The target is a bacterial WYL domain-containing protein. The site lies mainly on its β-strands, bordered by loops and the start of a helix, and the binder is a nanobody. Every structure and every effect on binding described here is computed rather than measured.

Target sequence: MLELIIDAINKRKEIIFTYSGLNRTAQPAAVGVSTAGNIVLRCFQTKGAHVTAGHEWDLCRVDQISNLSITENVFDDDPPNYRKGDRGMQKIFAEL

Starting nanobody: QVQLVESGGGLVQPGGSLRLSCAASGFTFSKASMYWVRQPPGKGLEWVSGILHDGSFQIYADSVEGRFTIIRDNDKKMVYLQMTSLKTEDTAVYYCAKGGGLSPDSPLDYEGQGTQVTVSS

Here is the predicted structure of the unmutated complex.
């Protein structure tokens, strides 16, 4: 799973996964170790009834993600307000 | 109740090797990412290494990358830390930890007393 997330970030491909009982479609932006020590994914959600304007960013534990797949949808622009060097991570394995 | 029992620490000379063990119980081990953290003398806890629940990916702090290897055995519910090329700055109490609750912001859970590693001439 983490290999797929890293590959999707490096190739700028949208991903689909299940998290907290919800199907997510998102642009993966960074994957690493959170300041609390968990392996986490920072992503910008692009679809779903649960996604509201201004609340697209989410931070997910990688070990709570299921049914992950990489779509063919490539995104050229960085997600809104994305910055390298995610301050919520003490180590980054991949970032846009 | 979650239990994590660390062992395998000891006194070793610089350049030496040790293998730490962690026996886990009280949770679904195969669904949890596992971690090693350490507390050097007079300092706070620092993250050392992590491994995904299925063992498919391992991660390391920059200070230990290339010297330490994290390994898990889901059948035996064990996590190991193989340490090589040990340095005096690796001296610490080492704790095994599991990922926090459902929140990515939850601190790691440490349920053992740790195992002392002392690297000294």
């Amino acid at each position: 799973m983490l290999e797929l997330i890293i590959d999707a970030i490096n190739k700028r491909k949208e991903i689909i996964f299940t998290y907290s009982g919800l199907n997510r479609t998102a642009q993966p932006a960074a994957v690493g170790v959170s300041t609390a020590g968990n392996i986490v994914l920072r992503c910008f959600q692009t679809k779903g009834a649960h996604v509201t304007a201004g609340h697209e960013w989410d931070l997910c534990r990688v070990d709570q993600i299921s049914n992950l797949s990489i779509t063919e949808n490539v995104f050229d622009d960085d997600p809104p307000n994305y910055r390298k060097g995610d301050r919520g991570m003490q180590k980054i394995f991949a970032e846009l | 109740q979650v239990q994590l029992v660390e062992s395998g620490g000891g006194l070793v000379q610089p350049g030496g090797s040790l293998r730490l063990s962690c026996a886990a119980s009280g949770f679904t081990f195969s669904k949890a990412s596992m971690y090693w953290v350490r507390q050097p003398p007079g300092k706070g806890l620092e993250w050392v290494s992590g491994i995904l629940h299925d063992g498919s990916f391992q991660i390391y702090a920059d200070s230990v990358e290339g010297r330490f290897t994290i390994i898990r055995d889901n059948d035996k519910k064990m996590v190991y830390l193989q340490m090589t090329s040990l340095k005096t700055e690796d001296t610490a109490v080492y704790y095994c930890a599991k990922g926090g609750g459902l929140s990515p912001d939850s601190p790691l859970d440490y349920e053992g007393q740790g195992t002392q590693v002392t690297v000294s001439s």

Residues are numbered sequentially along each chain, not by an antibody scheme. The target offers a hydrophobic patch (L2, V33, I39, F93), a turn from S34 to N38, and a polar stretch (R61, D63, Q64). Each step makes replacements in the baseline, the best nanobody so far, beginning with the starting sequence.

## Step 1: F57V+G101Q

Does F57V+G101Q make the nanobody less effective at binding the target? Yes, it is predicted to be far less effective. In the baseline, F57 of the CDR2 loop rests against target L2 and F93, while the backbone of G101 in CDR3 hydrogen-bonds to target R61. Valine may be too short to cover the patch, and glutamine may crowd the loop, but the variant has no reliable modelled pose to confirm either idea.

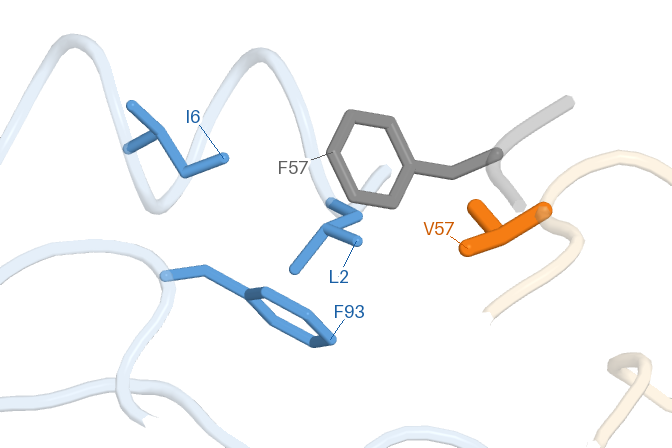
F57V beside target L2, I6 and F93, with the old side chain gray, the new one orange and target residues blue. Here and below, any dashes link polar atoms that lie close in one sampled model; only those that persist from model to model count as bonds in the text.

## Step 2: K31T+S106R

Does K31T+S106R retain, exceed or fall short of the baseline's binding? It falls far short in the prediction, with no dependable placement on the target. Before the change, K31 in CDR1 only grazes target D63, and S106 in CDR3 bonds through its backbone to target N38. A long, positive arginine may suit that spot poorly, though its effect cannot be separated from that of K31T.

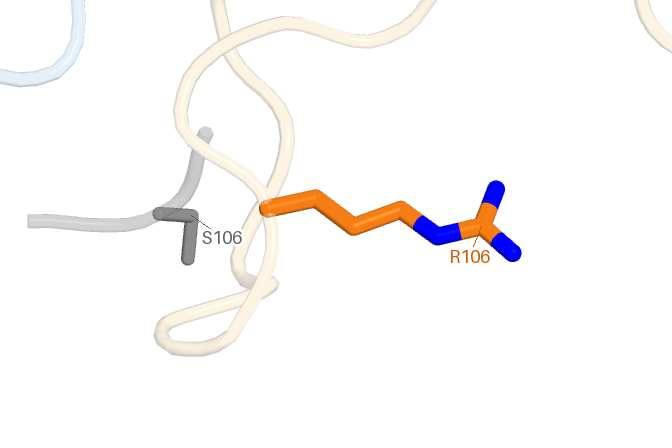
S106R, with the variant laid onto the baseline pose and no target residue near enough to draw.

## Step 3: L52E+D105R

If L52E+D105R were the only difference from the baseline, would binding stay the same? No, predicted binding drops sharply, and the pose becomes uncertain. L52 in CDR2 nestles against target L2 and I39, so glutamate probably brings a charge into an oily setting. D105 in CDR3 merely brushes target A36 and L59, but reversing its charge could also contribute.

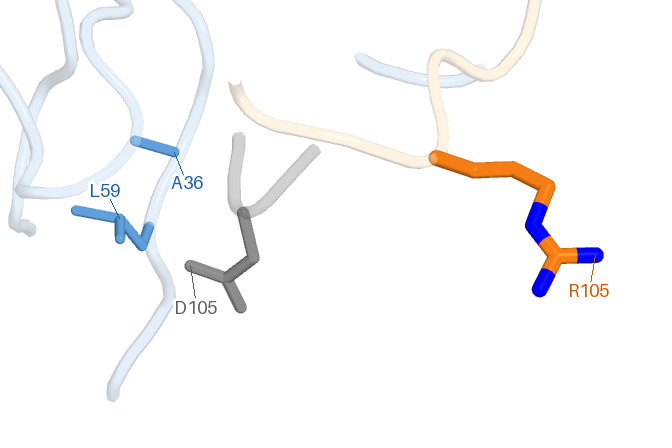
D105R near target A36 and L59, with the variant laid onto the baseline pose.

## Step 4: P104A+L108Y

How does binding shift, if at all, with P104A+L108Y? It is predicted to shift far downward. In CDR3, P104 lies against target L59 and R61 while its backbone bonds to S34 and N38, and binder L108 covers target G37. Alanine gives up proline's rigid ring, and tyrosine may be too large beside the target's turn. Neither explanation can be checked, because the variant's placement is unreliable.

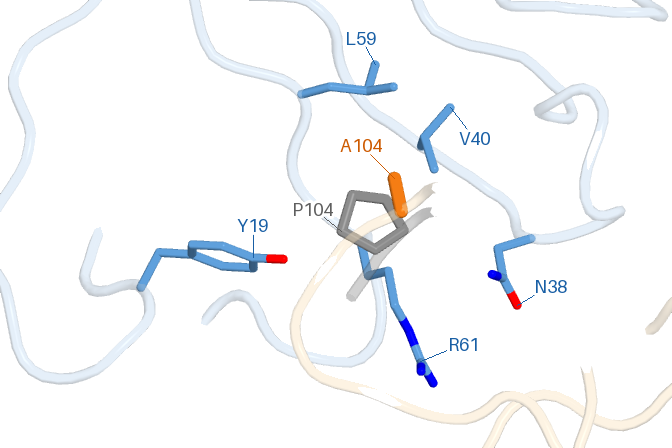
P104A among target Y19, N38, V40, L59 and R61.

## Step 5: G101T+S103Y

Should we expect G101T+S103Y to leave binding intact or change it? The predicted change is much for the worse, and no trustworthy complex emerges. Baseline G101 offers its backbone to target R61, and S103 only skims target N38 and R61. Both replacements enlarge small CDR3 residues, which may stop the loop from lying close to the target.

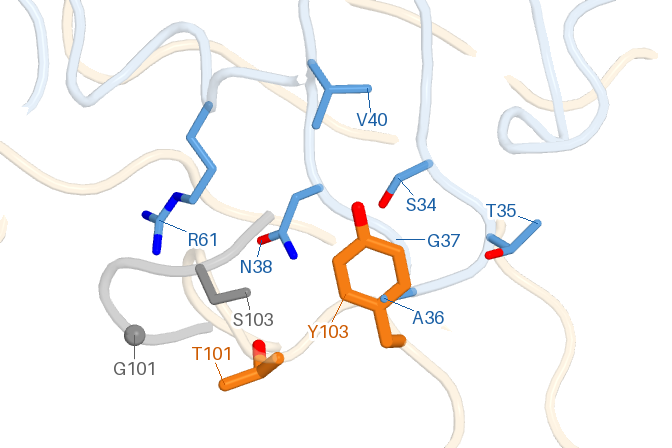
G101T+S103Y laid onto the baseline pose, near target S34 through N38, V40 and R61.

## Step 6: I59V

Is I59V a replacement we would regret ordering, as far as binding goes? On this baseline, probably, since predicted binding gets worse. I59, just past CDR2, touches target V33, I39 and F93. Valine keeps the branched, hydrophobic shape but is a carbon shorter, and may reach the patch less well in this background. Its contacts cannot be assigned with confidence.

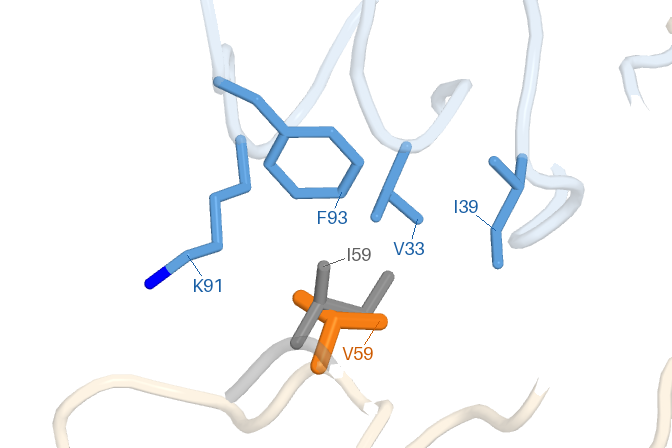
I59V facing target V33, I39, K91 and F93.

## Step 7: G99E+P104W

Does G99E+P104W leave the nanobody less able to bind? Yes, far less able, according to the prediction. G99 in CDR3 sits at the fringe of target N38 and R61, and P104 lies directly against target L59 and R61. Glutamate might seem a natural partner for the arginine, but both new side chains need more room. Crowding is plausible, although there is no credible pose to show it.

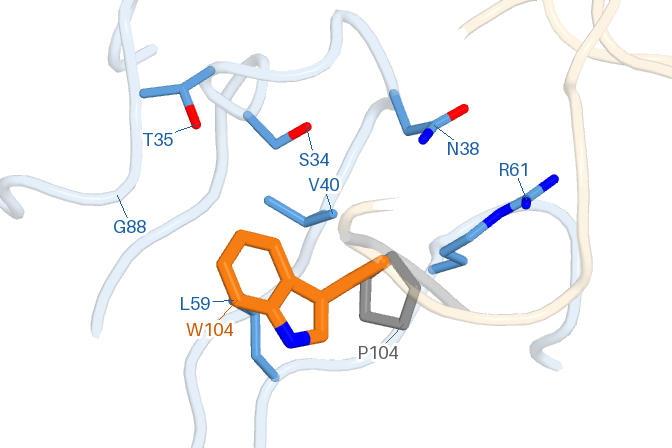
P104W with target S34, N38, V40, L59 and R61 nearby.

## Step 8: P104G+S106E

Does P104G+S106E match, exceed or fall short of the baseline? It far exceeds it in predicted binding and becomes the new baseline. G104 keeps the backbone bonds to target S34 and N38, and trades proline's packing for a backbone-to-backbone hydrogen bond with target L59. Glycine has the amide hydrogen that proline lacks and no side chain, which may allow this close pairing.

E106 keeps serine's backbone bond to target N38. Elsewhere, binder L102 gains a backbone bond to target Y19, and binder L108 now also contacts target N38. The contacts point toward glycine, but the gain belongs to the pair.

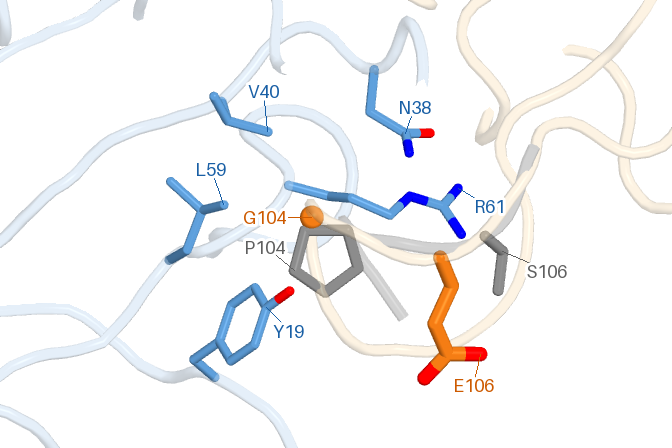
P104G+S106E beside target Y19, N38, V40, L59 and R61.

## Step 9: S33Y+G104F

With S33Y+G104F as the only difference, would binding remain the same? No, it is expected to fall steeply. S33 in CDR1 hydrogen-bonds to target D63 through both backbone and side chain, while G104 lies against the backbone of target L59. Aromatic rings probably overfill these close-fitting positions, though the variant cannot be placed reliably.

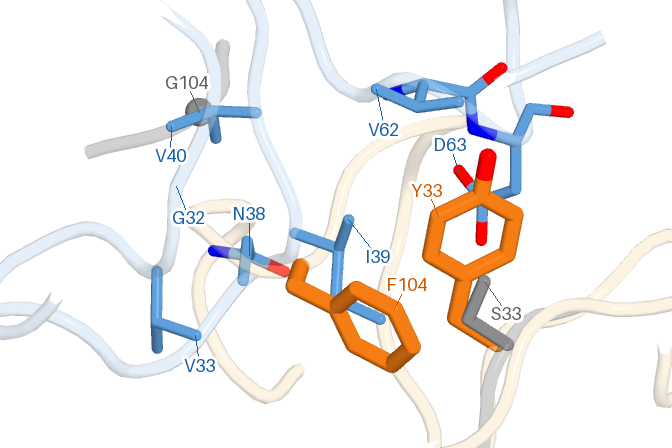
S33Y+G104F laid onto the baseline pose, near target V33, N38, I39, V40, V62 and D63.

## Step 10: K31S+L108F

Which way, if any, does K31S+L108F move binding? Far downward, in the prediction. S31 remains at the edge of target D63 and Q64, and F108 covers target G37 and N38 just as leucine does. The flat ring may fit the turn less well, but the contacts do not explain the loss.

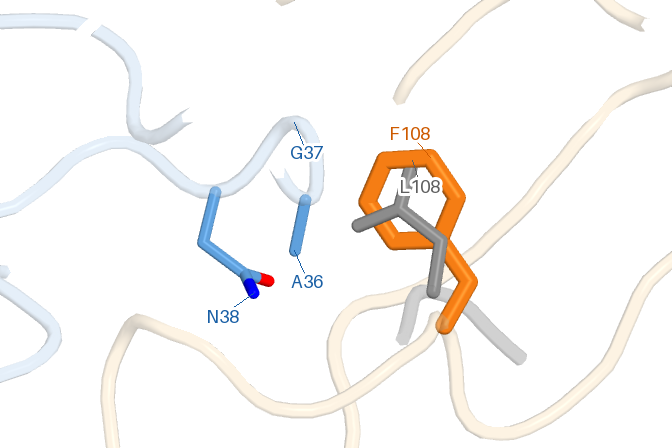
L108F next to target A36, G37 and N38.

## Step 11: I59F

Should I59F be expected to preserve binding or alter it? It alters predicted binding greatly for the worse. Isoleucine here meets target V33, I39, K91 and F93. Phenylalanine keeps I39 and F93 and reaches L2, but leaves V33 and K91, and the binder's own F57 loses touch with target F93. The new ring seems to compete with its neighbour for the same surface.

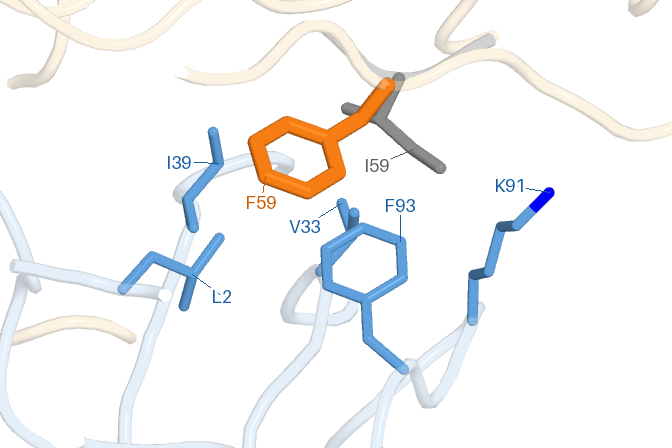
I59F among target L2, V33, I39, K91 and F93.

## Step 12: I51L+L108T

Would we regret ordering I51L+L108T? Probably, as computed binding is far worse and the pose is doubtful. I51 in CDR2 hardly reaches target I39, so its replacement may act through the nanobody's own structure. L108 lies over target G37 and N38, which a shorter, more polar threonine might cover poorly. Either replacement could be responsible.

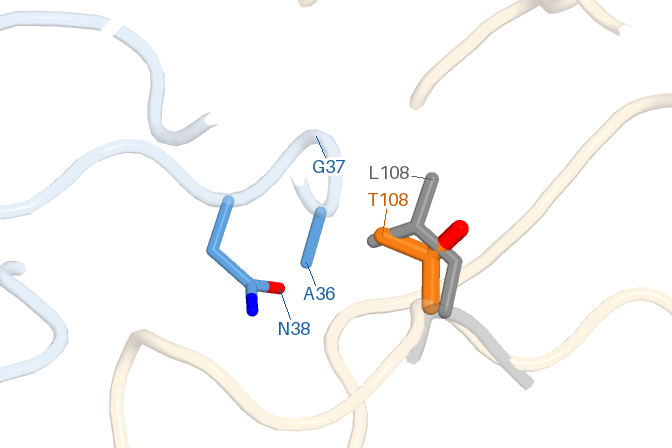
L108T beside target A36, G37 and N38.

## Step 13: K31N+G101D

Does K31N+G101D render the binder less effective? Yes, it is modelled as less effective. N31 loses lysine's faint contact with target D63 and Q64. D101 forms no salt bridge with target R61; it gives up glycine's backbone bond there and only grazes target Q64.

CDR3 appears to rearrange: the L102 backbone switches from target Y19 to R61, and S103 bonds to target Y19 and S20. Meanwhile G104 loses its bond to target S34, and I59 leaves target V33. The new bonds apparently do not repay these losses.

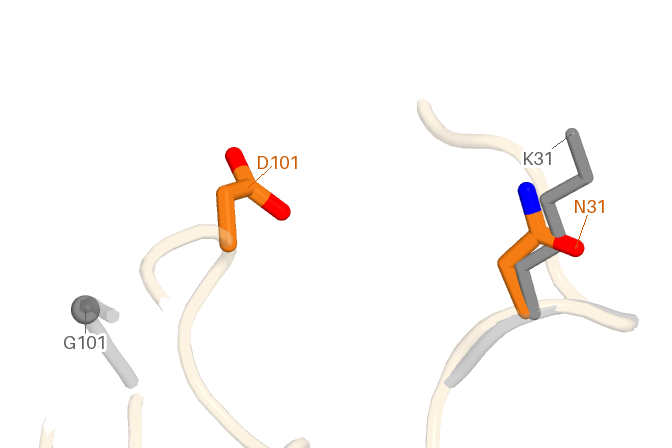
K31N+G101D, with the baseline laid onto the new pose and no target residue near enough to draw.

## Step 14: L52D+G104L

Does L52D+G104L keep, surpass or fall below the baseline's binding? It is predicted to fall far below, without a convincing pose. L52 sits among hydrophobic target L2, I39 and V62, where burying aspartate should be costly. Leucine at 104 may also obstruct the backbone bonds to target S34, N38 and L59.

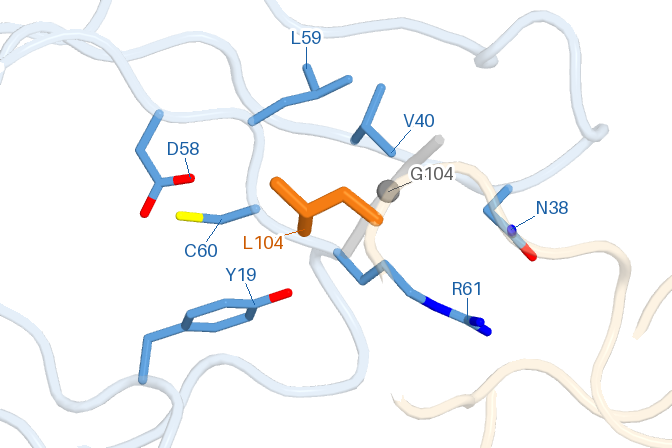
G104L near target Y19, N38, V40 and D58 through R61.

## Step 15: G104A

If G104A were the sole difference, would binding hold steady? No, predicted binding decreases greatly. Alanine touches target L59 and keeps the bond to N38, but loses the backbone bonds to L59 and S34. Binder L102 also lets go of target Y19, and I59 of target V33. This lone replacement suggests that even a methyl group is enough to disturb the loop's pairing with the strand.

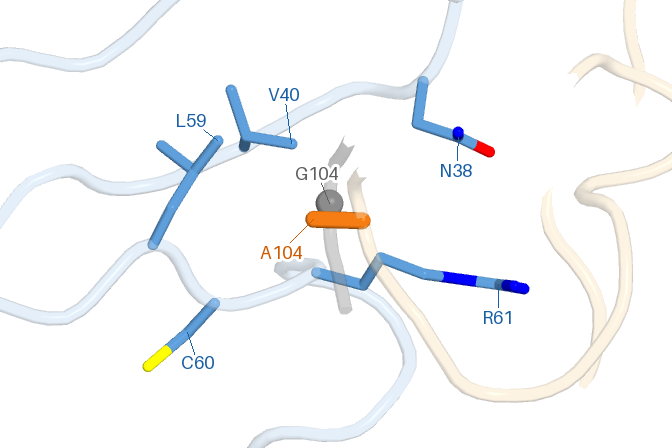
G104A beside target N38, V40, L59, C60 and R61.

## Step 16: I59M

How, if at all, does binding shift with I59M? The predicted shift is downward. Methionine still meets target V33, I39 and F93, but no longer K91. Hydrophobicity alone seems insufficient here, and a flexible, unbranched chain may fit less snugly than a compact, branched one.

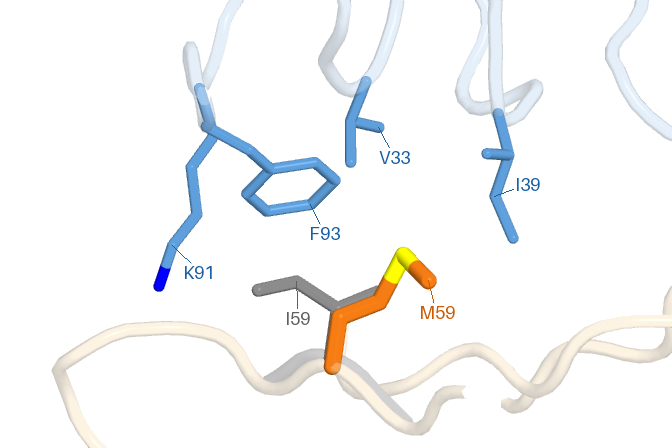
I59M facing target V33, I39, K91 and F93.

## Step 17: F57L+S103D

Should we expect F57L+S103D to leave binding alone or change it? Expect a change for the worse. L57 retains the contacts with target L2 and F93, while D103 stays on the margin of target N38, L59 and R61 and loses serine's light touch on Y19. The contacts explain little, though a smaller hydrophobic surface or the added charge could matter.

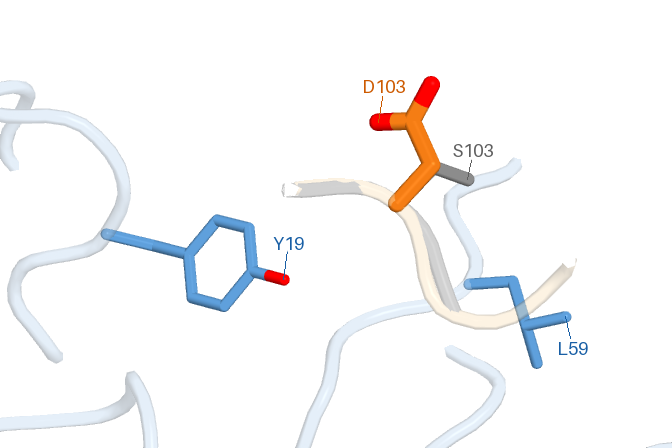
S103D near target Y19 and L59.

## Step 18: A32H+H53Y

Is A32H+H53Y an order we would regret? No, it improves predicted binding and becomes the baseline. In CDR1, H32 lightly touches target R61, D63 and Q64, where alanine only grazes D63. In CDR2, Y53 rests on target D63 as histidine does. Binder K31 gains a backbone bond to target Q64, although S33 loses its side-chain bond to target D63 and L52 leaves target L2. The larger residues may together fit the polar stretch better, but neither can be credited alone.

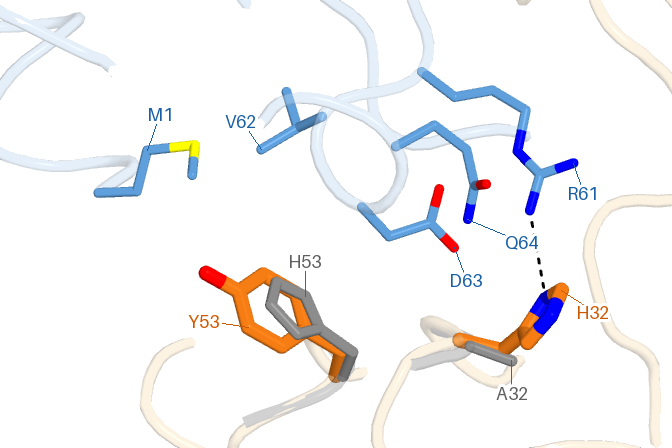
A32H+H53Y beside target M1 and R61 through Q64.

## Step 19: I59V

Does I59V make the present baseline less effective at binding? No, it is predicted to be more effective, and the replacement is kept. Isoleucine now touches target I39, K91 and F93, whereas valine exchanges I39 for V33. The same replacement fares worse in step 6, so the intervening changes may have seated the nanobody in a way that suits the shorter side chain.

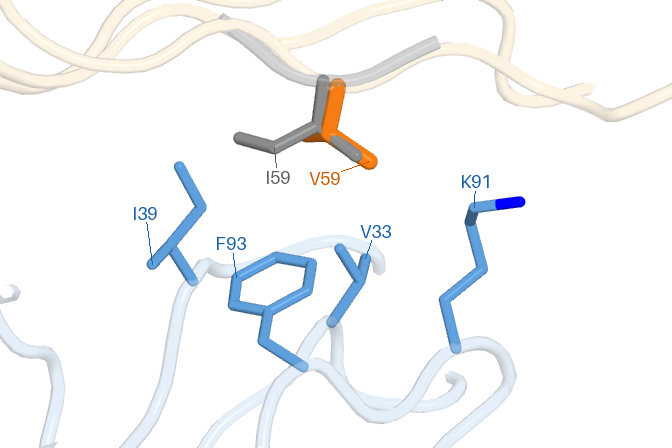
I59V among target V33, I39, K91 and F93.

## What the target wants

The best design overall carries A32H+H53Y+I59V+P104G+S106E. It is predicted to bind far better than the starting nanobody, and its interface is modelled with confidence.

Final nanobody: QVQLVESGGGLVQPGGSLRLSCAASGFTFSKHSMYWVRQPPGKGLEWVSGILYDGSFQVYADSVEGRFTIIRDNDKKMVYLQMTSLKTEDTAVYYCAKGGGLSGDEPLDYEGQGTQVTVSS

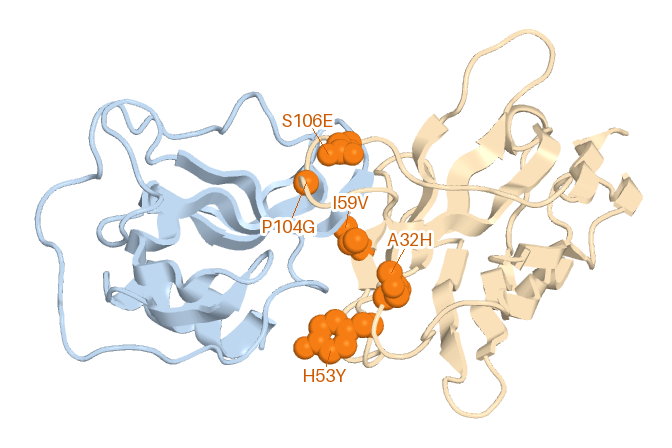
The final complex, with the target pale blue, the binder pale orange and side chains that differ from the start as orange spheres.

The predictions favor a CDR3 that binds through its backbone: G101 to target R61, L102 to target Y19, E106 to target N38, and G104 to target S34, N38 and L59. Glycine at 104 is the clearest preference. Leucine remains the favored cover for the target's turn at binder position 108, although its alternatives appear only in paired replacements.

On the hydrophobic patch, they favor binder L52, F57 and a compact, branched residue at 59, with valine or isoleucine preferred according to the background. At the polar stretch, they favor H32 and Y53 together, alongside a small S33; in the final model, H32 hydrogen-bonds to target R61. The unvaried framework contributes too, with Y35 and W47 bonding to the backbones of target I39 and G37, and D62 forming a salt bridge with target K91.

The predictions argue against even alanine at 104, and against phenylalanine or methionine at 59. Less directly, since the evidence comes from pairs, they discourage a negative charge at 52 and larger side chains at 33, 99, 101 and 103.